The target is the bacterial peptide methionine sulfoxide reductase MsrA.

Target sequence: MSNEANQDRKAGLQTATFACGCFWGVESKFQQMEGVISTDVGYTGGTTESPTYKSVCGGGTGHAEAVEIIFDPSQVSYLDLLQRFFNMHDPTDTGDTHGGQYRAAIFYHSTDQEAAARQFAQQIQASYGRAVTTQIAPAVTFFRAEEYHQDYYKKNGGSFC

Starting minibinder sequence: MTPSERRLERARREFEFWAARYREAVRRGRKPDITEADDLLMNAGHHYAHINGDKRILRRVRRIQAEAYRDAQ

Backbone model:
Amino acid sequence: MSNEANQDRKAGLQTATFACGCFWGVESKFQQMEGVISTDVGYTGGTTESPTYKSVCGGGTGHAEAVEIIFDPSQVSYLDLLQRFFNMHDPTDTGDTHGGQYRAAIFYHSTDQEAAARQFAQQIQASYGRAVTTQIAPAVTFFRAEEYHQDYYKKNGGSFC
Amino acid sequence: MTPSERRLERARREFEFWAARYREAVRRGRKPDITEADDLLMNAGHHYAHINGDKRILRRVRRIQAEAYRDAQ
């Protein structure tokens, strides 16, 4: 009952990727959760190879603003992350579907994550009078955004309060 | 205030904050500072336009950019 068991638990970290608006606020809300080990904000889900904020903002790249999360499943479950994700935005908002930088999306890293995400979205549908339109797609290359976007509210949050 | 109203107010304050920082960065004339402030202003402005449902805010971003250079002469 040794350090090896503890090391195996630490080595069991998982990755989750979510998009649902400006990645500044999305990152901050996940960073508040115990068991979230690290976050990166960036661009993913599109068709171009070297996105920058300006190119994504200019349109035509297909990338979403997203947060990639490393989490300890012994402290926070993927279902807990899904609950936080759906609580931070209106999943029936159609203002930025297909290709929009602010679109809502879940980029899954495993078939277990895919099943959980699809089941969760299906279950919450009953709470809404309009369709839940969240994109659910496999995780693809995640392009880390410029350093001044990382940990934005940790660096700048006191300026707006 | 409702959660939606709080989100809108925060987006507005962030936009105004980075507009002021952008003007100051242009006035001081350091290119890396201008590049950073420009990206942050654009992100705050696009987010505010999205939350507010008003793309005319994007014209305000462009106006701020143009005016900052005129005012820094």
């Amino acid at each position: 009952m040794s350090n090896e068991a503890n090391q195996d638990r630490k080595a069991g970290l998982q990755t989750a990727t979510f998009a649902c608006g400006c990645f500044w606020g999305v990152e901050s809300k996940f960073q508040q959760m115990e068991g979230v080990i690290s976050t990166d904000v960036g661009y993913t889900g599109g068709t171009t190879e070297s996105p920058t904020y300006k190119s994504v903002c200019g349109g035509g790249t297909g990338h979403a603003e997203a947060v990639e999360i490393i989490f300890d499943p012994s402290q926070v479950s993927y279902l807990d992350l899904l609950q936080r994700f759906f609580n931070m935005h209106d999943p029936t908002d159609t203002g930025d579907t297909h290709g929009g930088q602010y679109r809502a999306a879940i980029f899954y890293h495993s078939t277990d994550q895919e099943a959980a995400a699809r089941q969760f979205a299906q279950q919450i549908q009953a709470s809404y009078g309009r369709a839940v339109t969240t994109q659910i797609a496999p995780a693809v290359t995640f392009f880390r955004a410029e350093e001044y976007h990382q940990d934005y509210y940790k660096k700048n949050g006191g300026s707006f309060c | 205030m409702t959660p939606s109203e709080r989100r809108l107010e925060r987006a507005r304050r962030e936009f105004e904050f980075w507009a002021a920082r952008y003007r100051e960065a242009v006035r001081r004339g350091r290119k890396p500072d201008i590049t950073e402030a420009d990206d942050l202003l654009m992100n705050a402005g696009h987010h505010y336009a999205h939350i507010n449902g008003d793309k005319r805010i994007l014209r305000r971003v462009r106006r701020i950019q143009a005016e900052a250079y005129r005012d820094a002469q």

All structures here are computed rather than measured, and every statement about binding is a prediction drawn from a modelled interface.

## Step 1: H47F

The effect of H47F, in helix 2 of the binder, is to improve predicted target engagement relative to the starting design. The histidine rests against target C22 alone. Phenylalanine keeps that contact, adds target G21 and Y102, and forms a backbone hydrogen bond with Y102, although binder L40 loses touch with target Y152. The broader contact of the larger ring may explain the gain. The variant becomes the parent, the design on which further mutations are made.

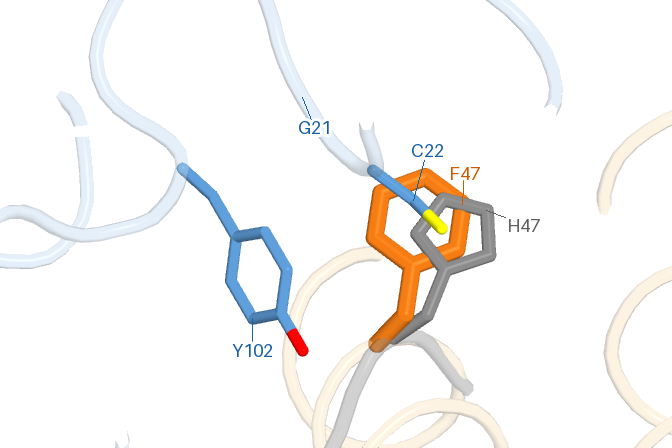
H47F with target G21, C22 and Y102, showing the old side chain in gray, the new one in orange and target residues in blue. Here and below, any dashes link polar atoms that lie close in one sampled model; the text follows the consensus of the predictions, so the two can differ.

## Step 2: F17W

What F17W produces, where the target is concerned, is essentially unaltered predicted binding. In helix 1, the phenylalanine lies against target S159 and F160, whereas tryptophan meets only F160. Either aromatic ring appears to serve that partner, and the parent keeps F17.

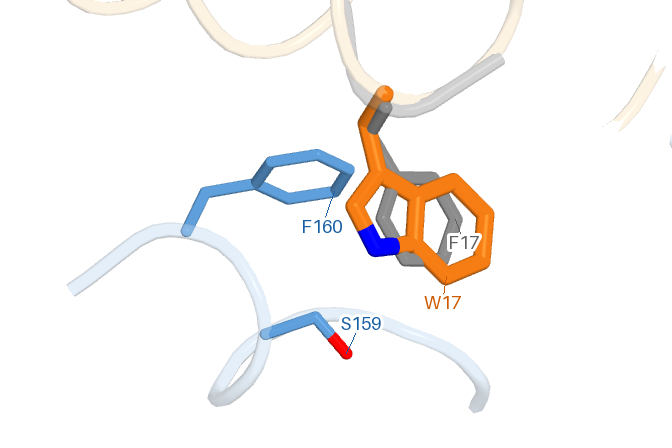
F17W with target S159 and F160.

## Step 3: E36T

Benchmarked against the parent, the E36T variant ranks far lower for predicted binding. Both side chains contact target Y148 from helix 2, so the contacts do not explain the drop. The lost charge or the weaker helix-forming tendency of threonine could contribute. E36 is retained.

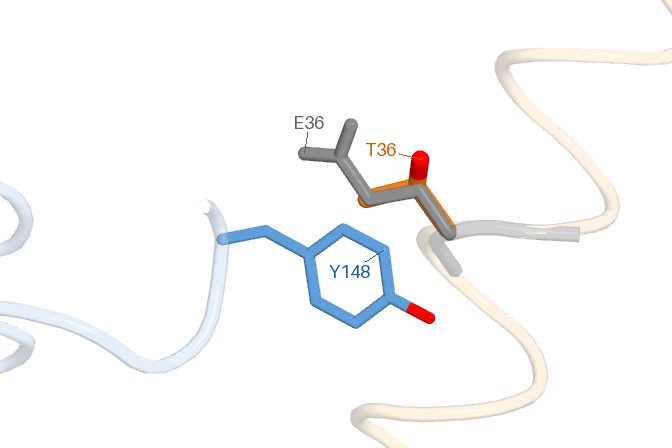
E36T with target Y148.

## Step 4: N43E

N43E greatly improves predicted target engagement relative to the parent. This helix 2 asparagine sits against target W24 and Y53 and hydrogen-bonds to Y53 and Y102. Glutamate preserves these interactions, apart from a backbone hydrogen bond with Y102, and extends to target C22 and H149. Binder L40 also regains target Y152.

Being one carbon longer, glutamate probably fills the site more completely while still accepting hydrogen bonds from both tyrosines. That benefit seems to outweigh placing a negative charge near target E65. The parent now carries H47F/N43E.

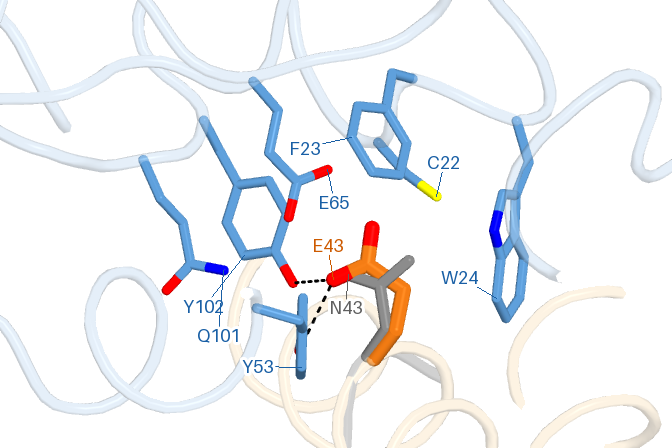
N43E with target C22, F23, W24, Y53, E65, Q101 and Y102.

## Step 5: L40W

What L40W produces is much weaker predicted binding. The leucine, in helix 2, nestles among target W24, Y148 and Y152, but the tryptophan variant cannot be placed reliably on the target. An indole ring is plausibly too bulky for the space between these aromatic residues, and the mutation is discarded.

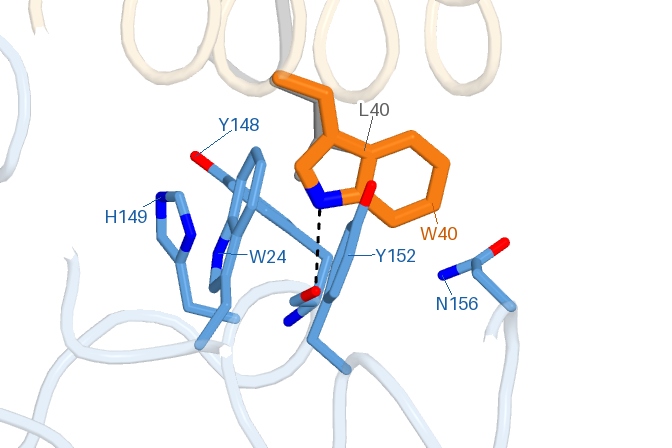
L40W with target W24, Y148, H149, Y152 and N156.

## Step 6: E43K

Set against the parent, the E43K variant ranks far lower for modelled binding. Lysine replaces the like-charge pairing with a salt bridge to target E65, keeps W24, Y53 and H149, and picks up F23. However, it gives up target C22 and the hydrogen bonds to Y53 and Y102. Elsewhere, binder H46 gains a hydrogen bond to target Y102, and binder L40 loses target Y152. Complementing the nearby charge apparently cannot compensate for the lost tyrosine interactions, and E43 stays.

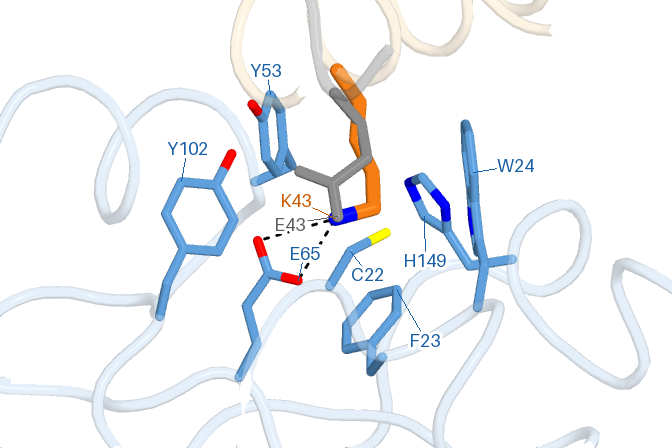
E43K with target C22, F23, W24, Y53, E65, Y102 and H149.

## Step 7: E43L

The effect of E43L on predicted engagement is a large reduction. Leucine touches target F23, W24, Y53 and H149, but loses C22 and the hydrogen bonds to Y53 and Y102. The salt bridge from binder D39 to target K54 also disappears. Despite its aromatic lining, this site seems to need polar interactions that a hydrocarbon cannot supply. The parent is unchanged.

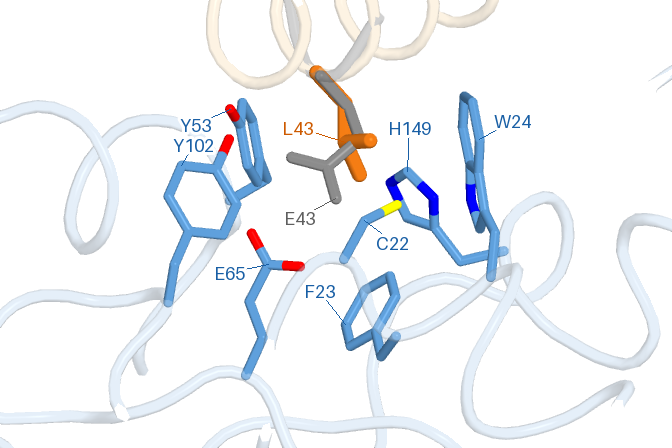
E43L with target C22, F23, W24, Y53, E65, Y102 and H149.

## Step 8: L40V

What L40V yields is far weaker computed binding. Valine still meets target W24 and Y148 but falls short of Y152. In helix 1, binder E14 loses target W24 and binder F17 loses target S159. Together with L40W, this suggests a narrow tolerance for size and shape at position 40, where leucine is kept.

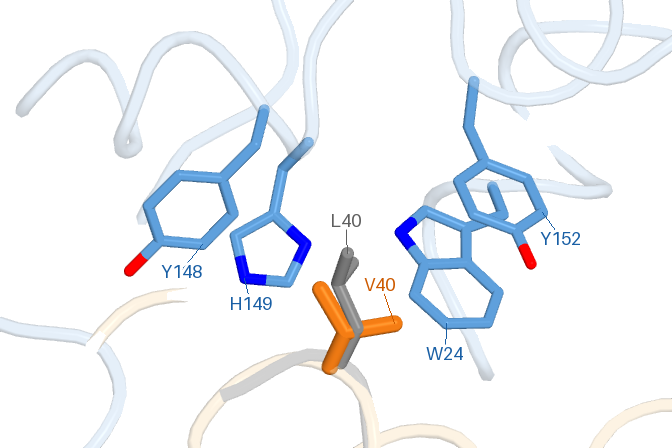
L40V with target W24, Y148, H149 and Y152.

## Step 9: D39L

Compared with the parent, the D39L variant ranks far lower for predicted binding. The helix 2 aspartate lies against target Y53 and Y148, hydrogen-bonds to Y148 and forms a salt bridge with K54, albeit close to the like-charged E146. The variant has no dependable bound model. Leucine can make neither polar interaction, which is a likely cause, and D39 remains.

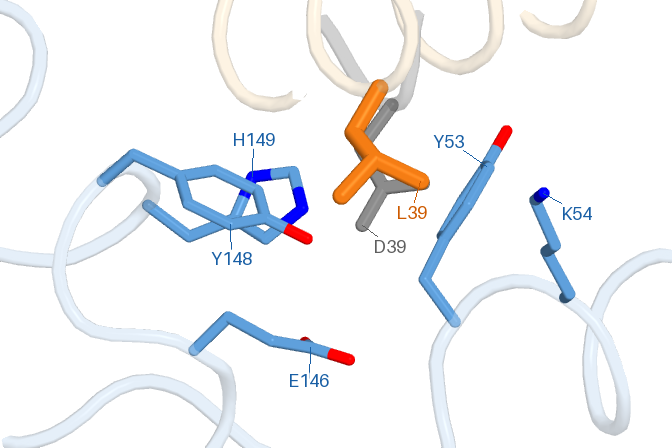
D39L with target Y53, K54, E146, Y148 and H149.

## Step 10: E43R

E43R sharply reduces predicted target engagement, and its placement is too uncertain for contacts to be assigned. Arginine is bulky, positive and a hydrogen-bond donor, so it is unlikely to reproduce the way glutamate accepts bonds from target Y53 and Y102. This reading agrees with the lysine and leucine results, and the parent keeps E43.

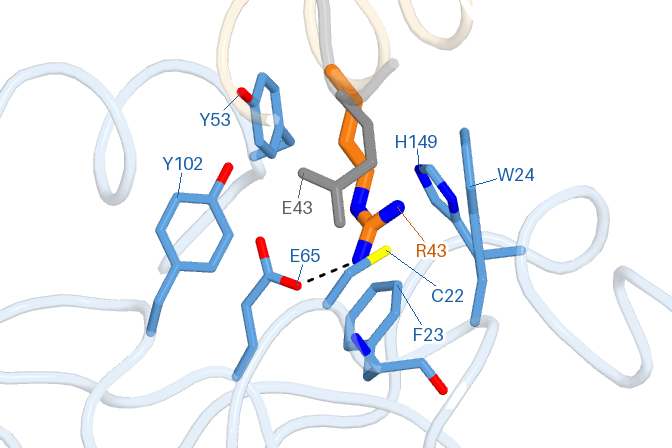
E43R with target C22, F23, W24, Y53, E65, Y102 and H149.

## Step 11: F47H

What the reversion F47H produces is tighter predicted binding. Histidine retains target C22 but gives up G21 and Y102, so its own contacts do not account for the gain. Elsewhere, binder E14 gains contact with target Y152 and binder M42 with target C57, while binder F17 and H50 lose target S159 and Y102, respectively.

Phenylalanine is thus favored alongside N43, and histidine alongside E43. The two positions lie one helical turn apart and both can reach target C22 and Y102, so they may influence each other's fit. The reversion is carried forward, leaving N43E as the parent's only mutation.

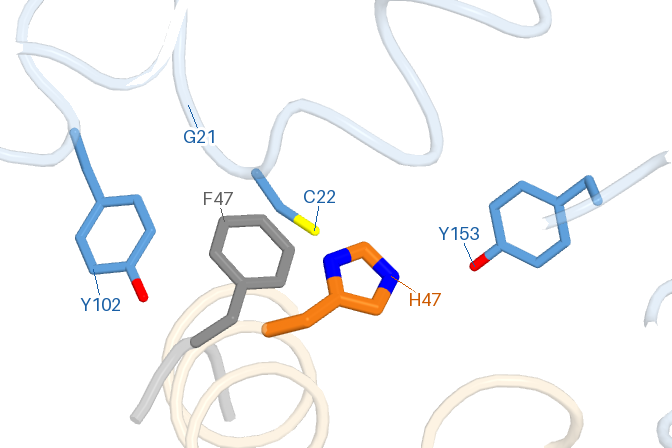
F47H with target G21, C22, Y102 and Y153.

## Step 12: L58A

Benchmarked against this new parent, the L58A variant ranks lower for predicted binding. Neither residue at this helix 3 position makes lasting contact with the target, yet binder M42 loses target C57. Shortening the leucine may loosen the binder's own packing and disturb the interface indirectly. L58 is kept.

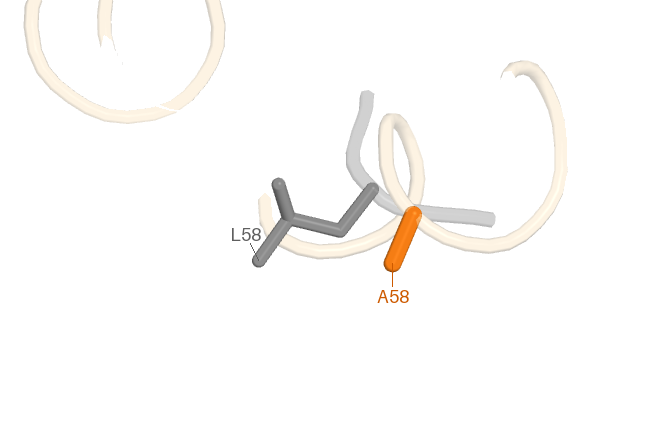
L58A, with no target residue near enough to be drawn.

## Step 13: G45A

The effect of G45A is to reduce modelled engagement. Although position 45 lies in helix 2 among interface residues, neither glycine nor alanine consistently touches the target, so the contacts offer no explanation. Alanine usually stabilizes a helix, but its methyl group might crowd the fold here. The glycine stays.

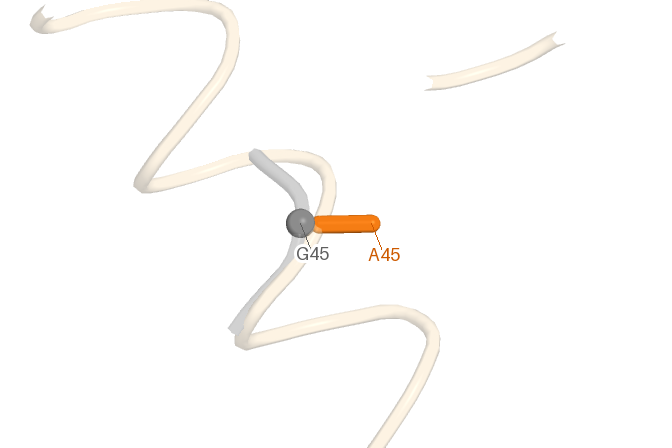
G45A, with no target residue close enough to show.

## Step 14: R13Q

What R13Q produces at the target is weaker predicted binding. The helix 1 arginine only grazes target F160 and C161, and glutamine brushes F160 alone. Such marginal contacts are thin evidence, though the length or charge of arginine may help. The mutation is not adopted.

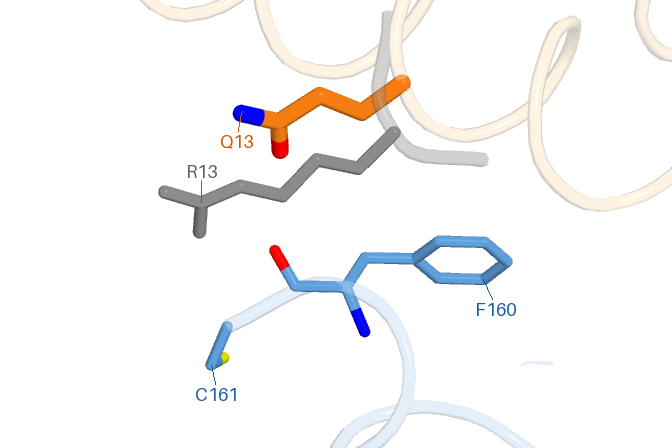
R13Q with target F160 and C161.

## Step 15: R7E

Relative to the parent, the R7E variant ranks lower for computed binding. Neither side chain engages the target steadily from this part of helix 1. Binder E43 gains contact with target H149, and target Y102 gains a backbone hydrogen bond with binder H47 and a contact with binder H50. These additions do not explain the decline, which might reflect the charge reversal. R7 is retained.

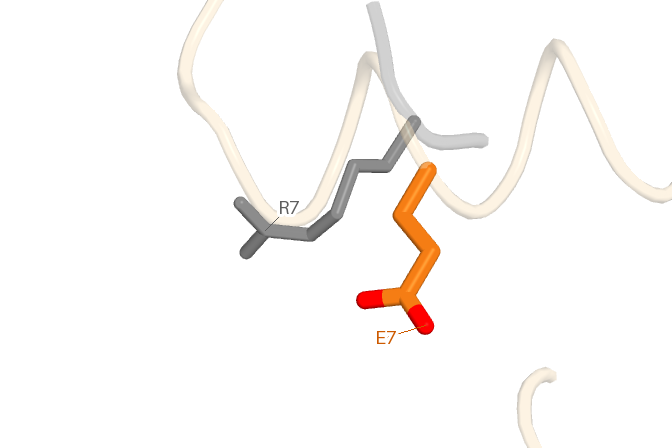
R7E, with no target residue within drawing range.

## Step 16: I64V

I64V reduces predicted target engagement. This helix 3 position has no persistent target contact before or after. Binder F17 regains target S159, and binder H47 and H50 interact with target Y102 as in the previous step. The cause may instead lie within the binder, where the smaller valine could support the fold less well. The parent keeps I64.

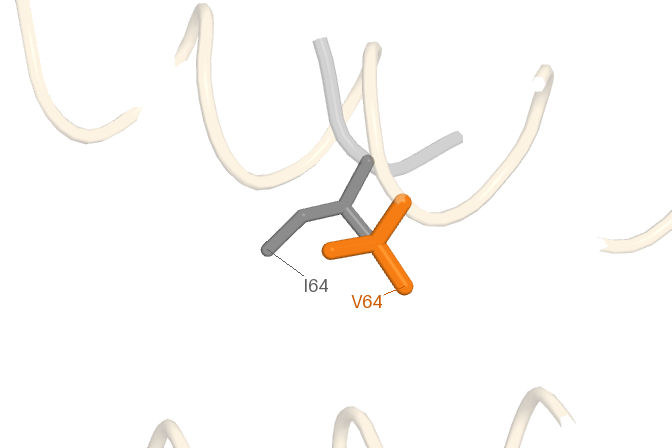
I64V, with no target residue near enough to appear.

## Step 17: K55H

What K55H produces is far weaker predicted binding. The helix 3 lysine has no stable partner on the target, yet the variant cannot be assigned a reliable binding orientation. The contacts leave this unexplained, although an effect on the binder's fold or charge is possible. K55 remains.

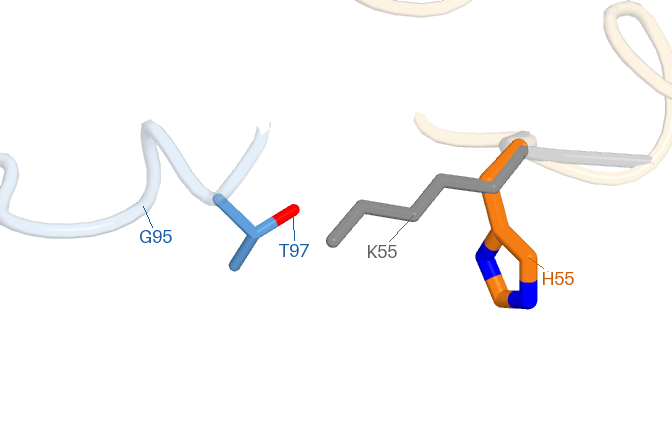
K55H, with the variant laid onto the parent's pose, beside target G95 and T97.

## Step 18: E36W

Benchmarked against the parent, the E36W variant ranks far lower for predicted binding. Tryptophan, like glutamate, lies against target Y148. Binder E43 gains target H149, and binder H47 and H50 gain interactions with target Y102. However, binder E14 loses both its hydrogen bond and its packing with target Y152, and binder M42 loses target C57. Since threonine and tryptophan both keep Y148 yet fare poorly, the charge or flexibility of glutamate probably matters beyond that contact. The mutation is discarded.

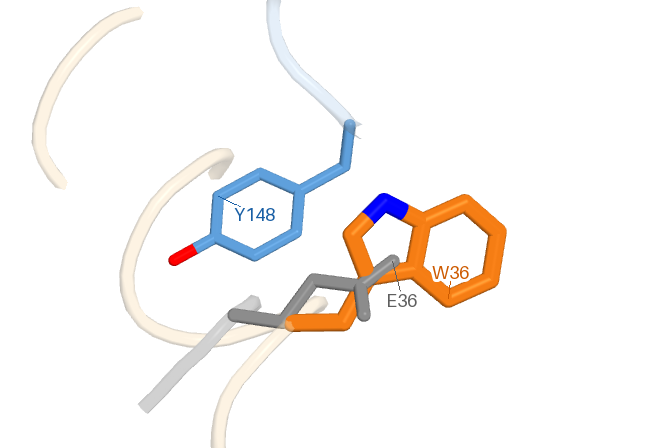
E36W with target Y148.

## The resulting design

The best design differs from the start only by N43E and is predicted to bind far better, through a confidently modelled interface.

Final sequence: MTPSERRLERARREFEFWAARYREAVRRGRKPDITEADDLLMEAGHHYAHINGDKRILRRVRRIQAEAYRDAQ

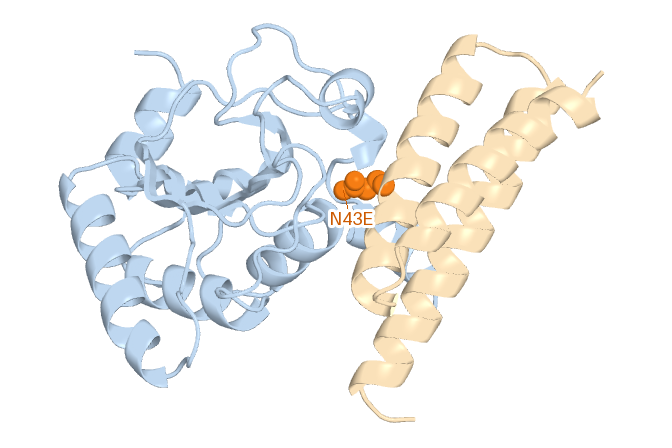
The final complex, with the target in pale blue, the binder in pale orange and the mutated side chain, E43, as orange spheres.

## What the predictions favor

The predictions favor an interface built around binder helix 2, with glutamate at position 43. There it reaches target C22 and W24 and hydrogen-bonds to Y53 and Y102. The shorter asparagine, the nonpolar leucine and the basic lysine and arginine all fare much worse, even though target E65 might seem to invite a positive charge. With E43 in place, histidine is preferred to phenylalanine at position 47.

Position 40 favors a medium-sized hydrophobic residue among target W24, Y148 and Y152, with leucine far ahead of valine and tryptophan. Position 39 favors aspartate, paired with target K54 and Y148, over leucine, and position 36 favors glutamate over threonine or tryptophan. The modelled contacts of binder D38 with target K54, M42 with Y53 and C57, A44 with W24, and H46 with H98 and Y102 complete this face, though those positions are untested.

Helix 1 covers an aromatic patch. Binder E14 hydrogen-bonds to target Y152 and Y153, and binder W18 to Y152, while position 17 accepts either phenylalanine or tryptophan against target F160. Finally, the predictions argue against treating residues with little or no target contact as free to change, since the substitutions tried at binder R7, R13, G45, K55, L58 and I64 all weaken computed binding.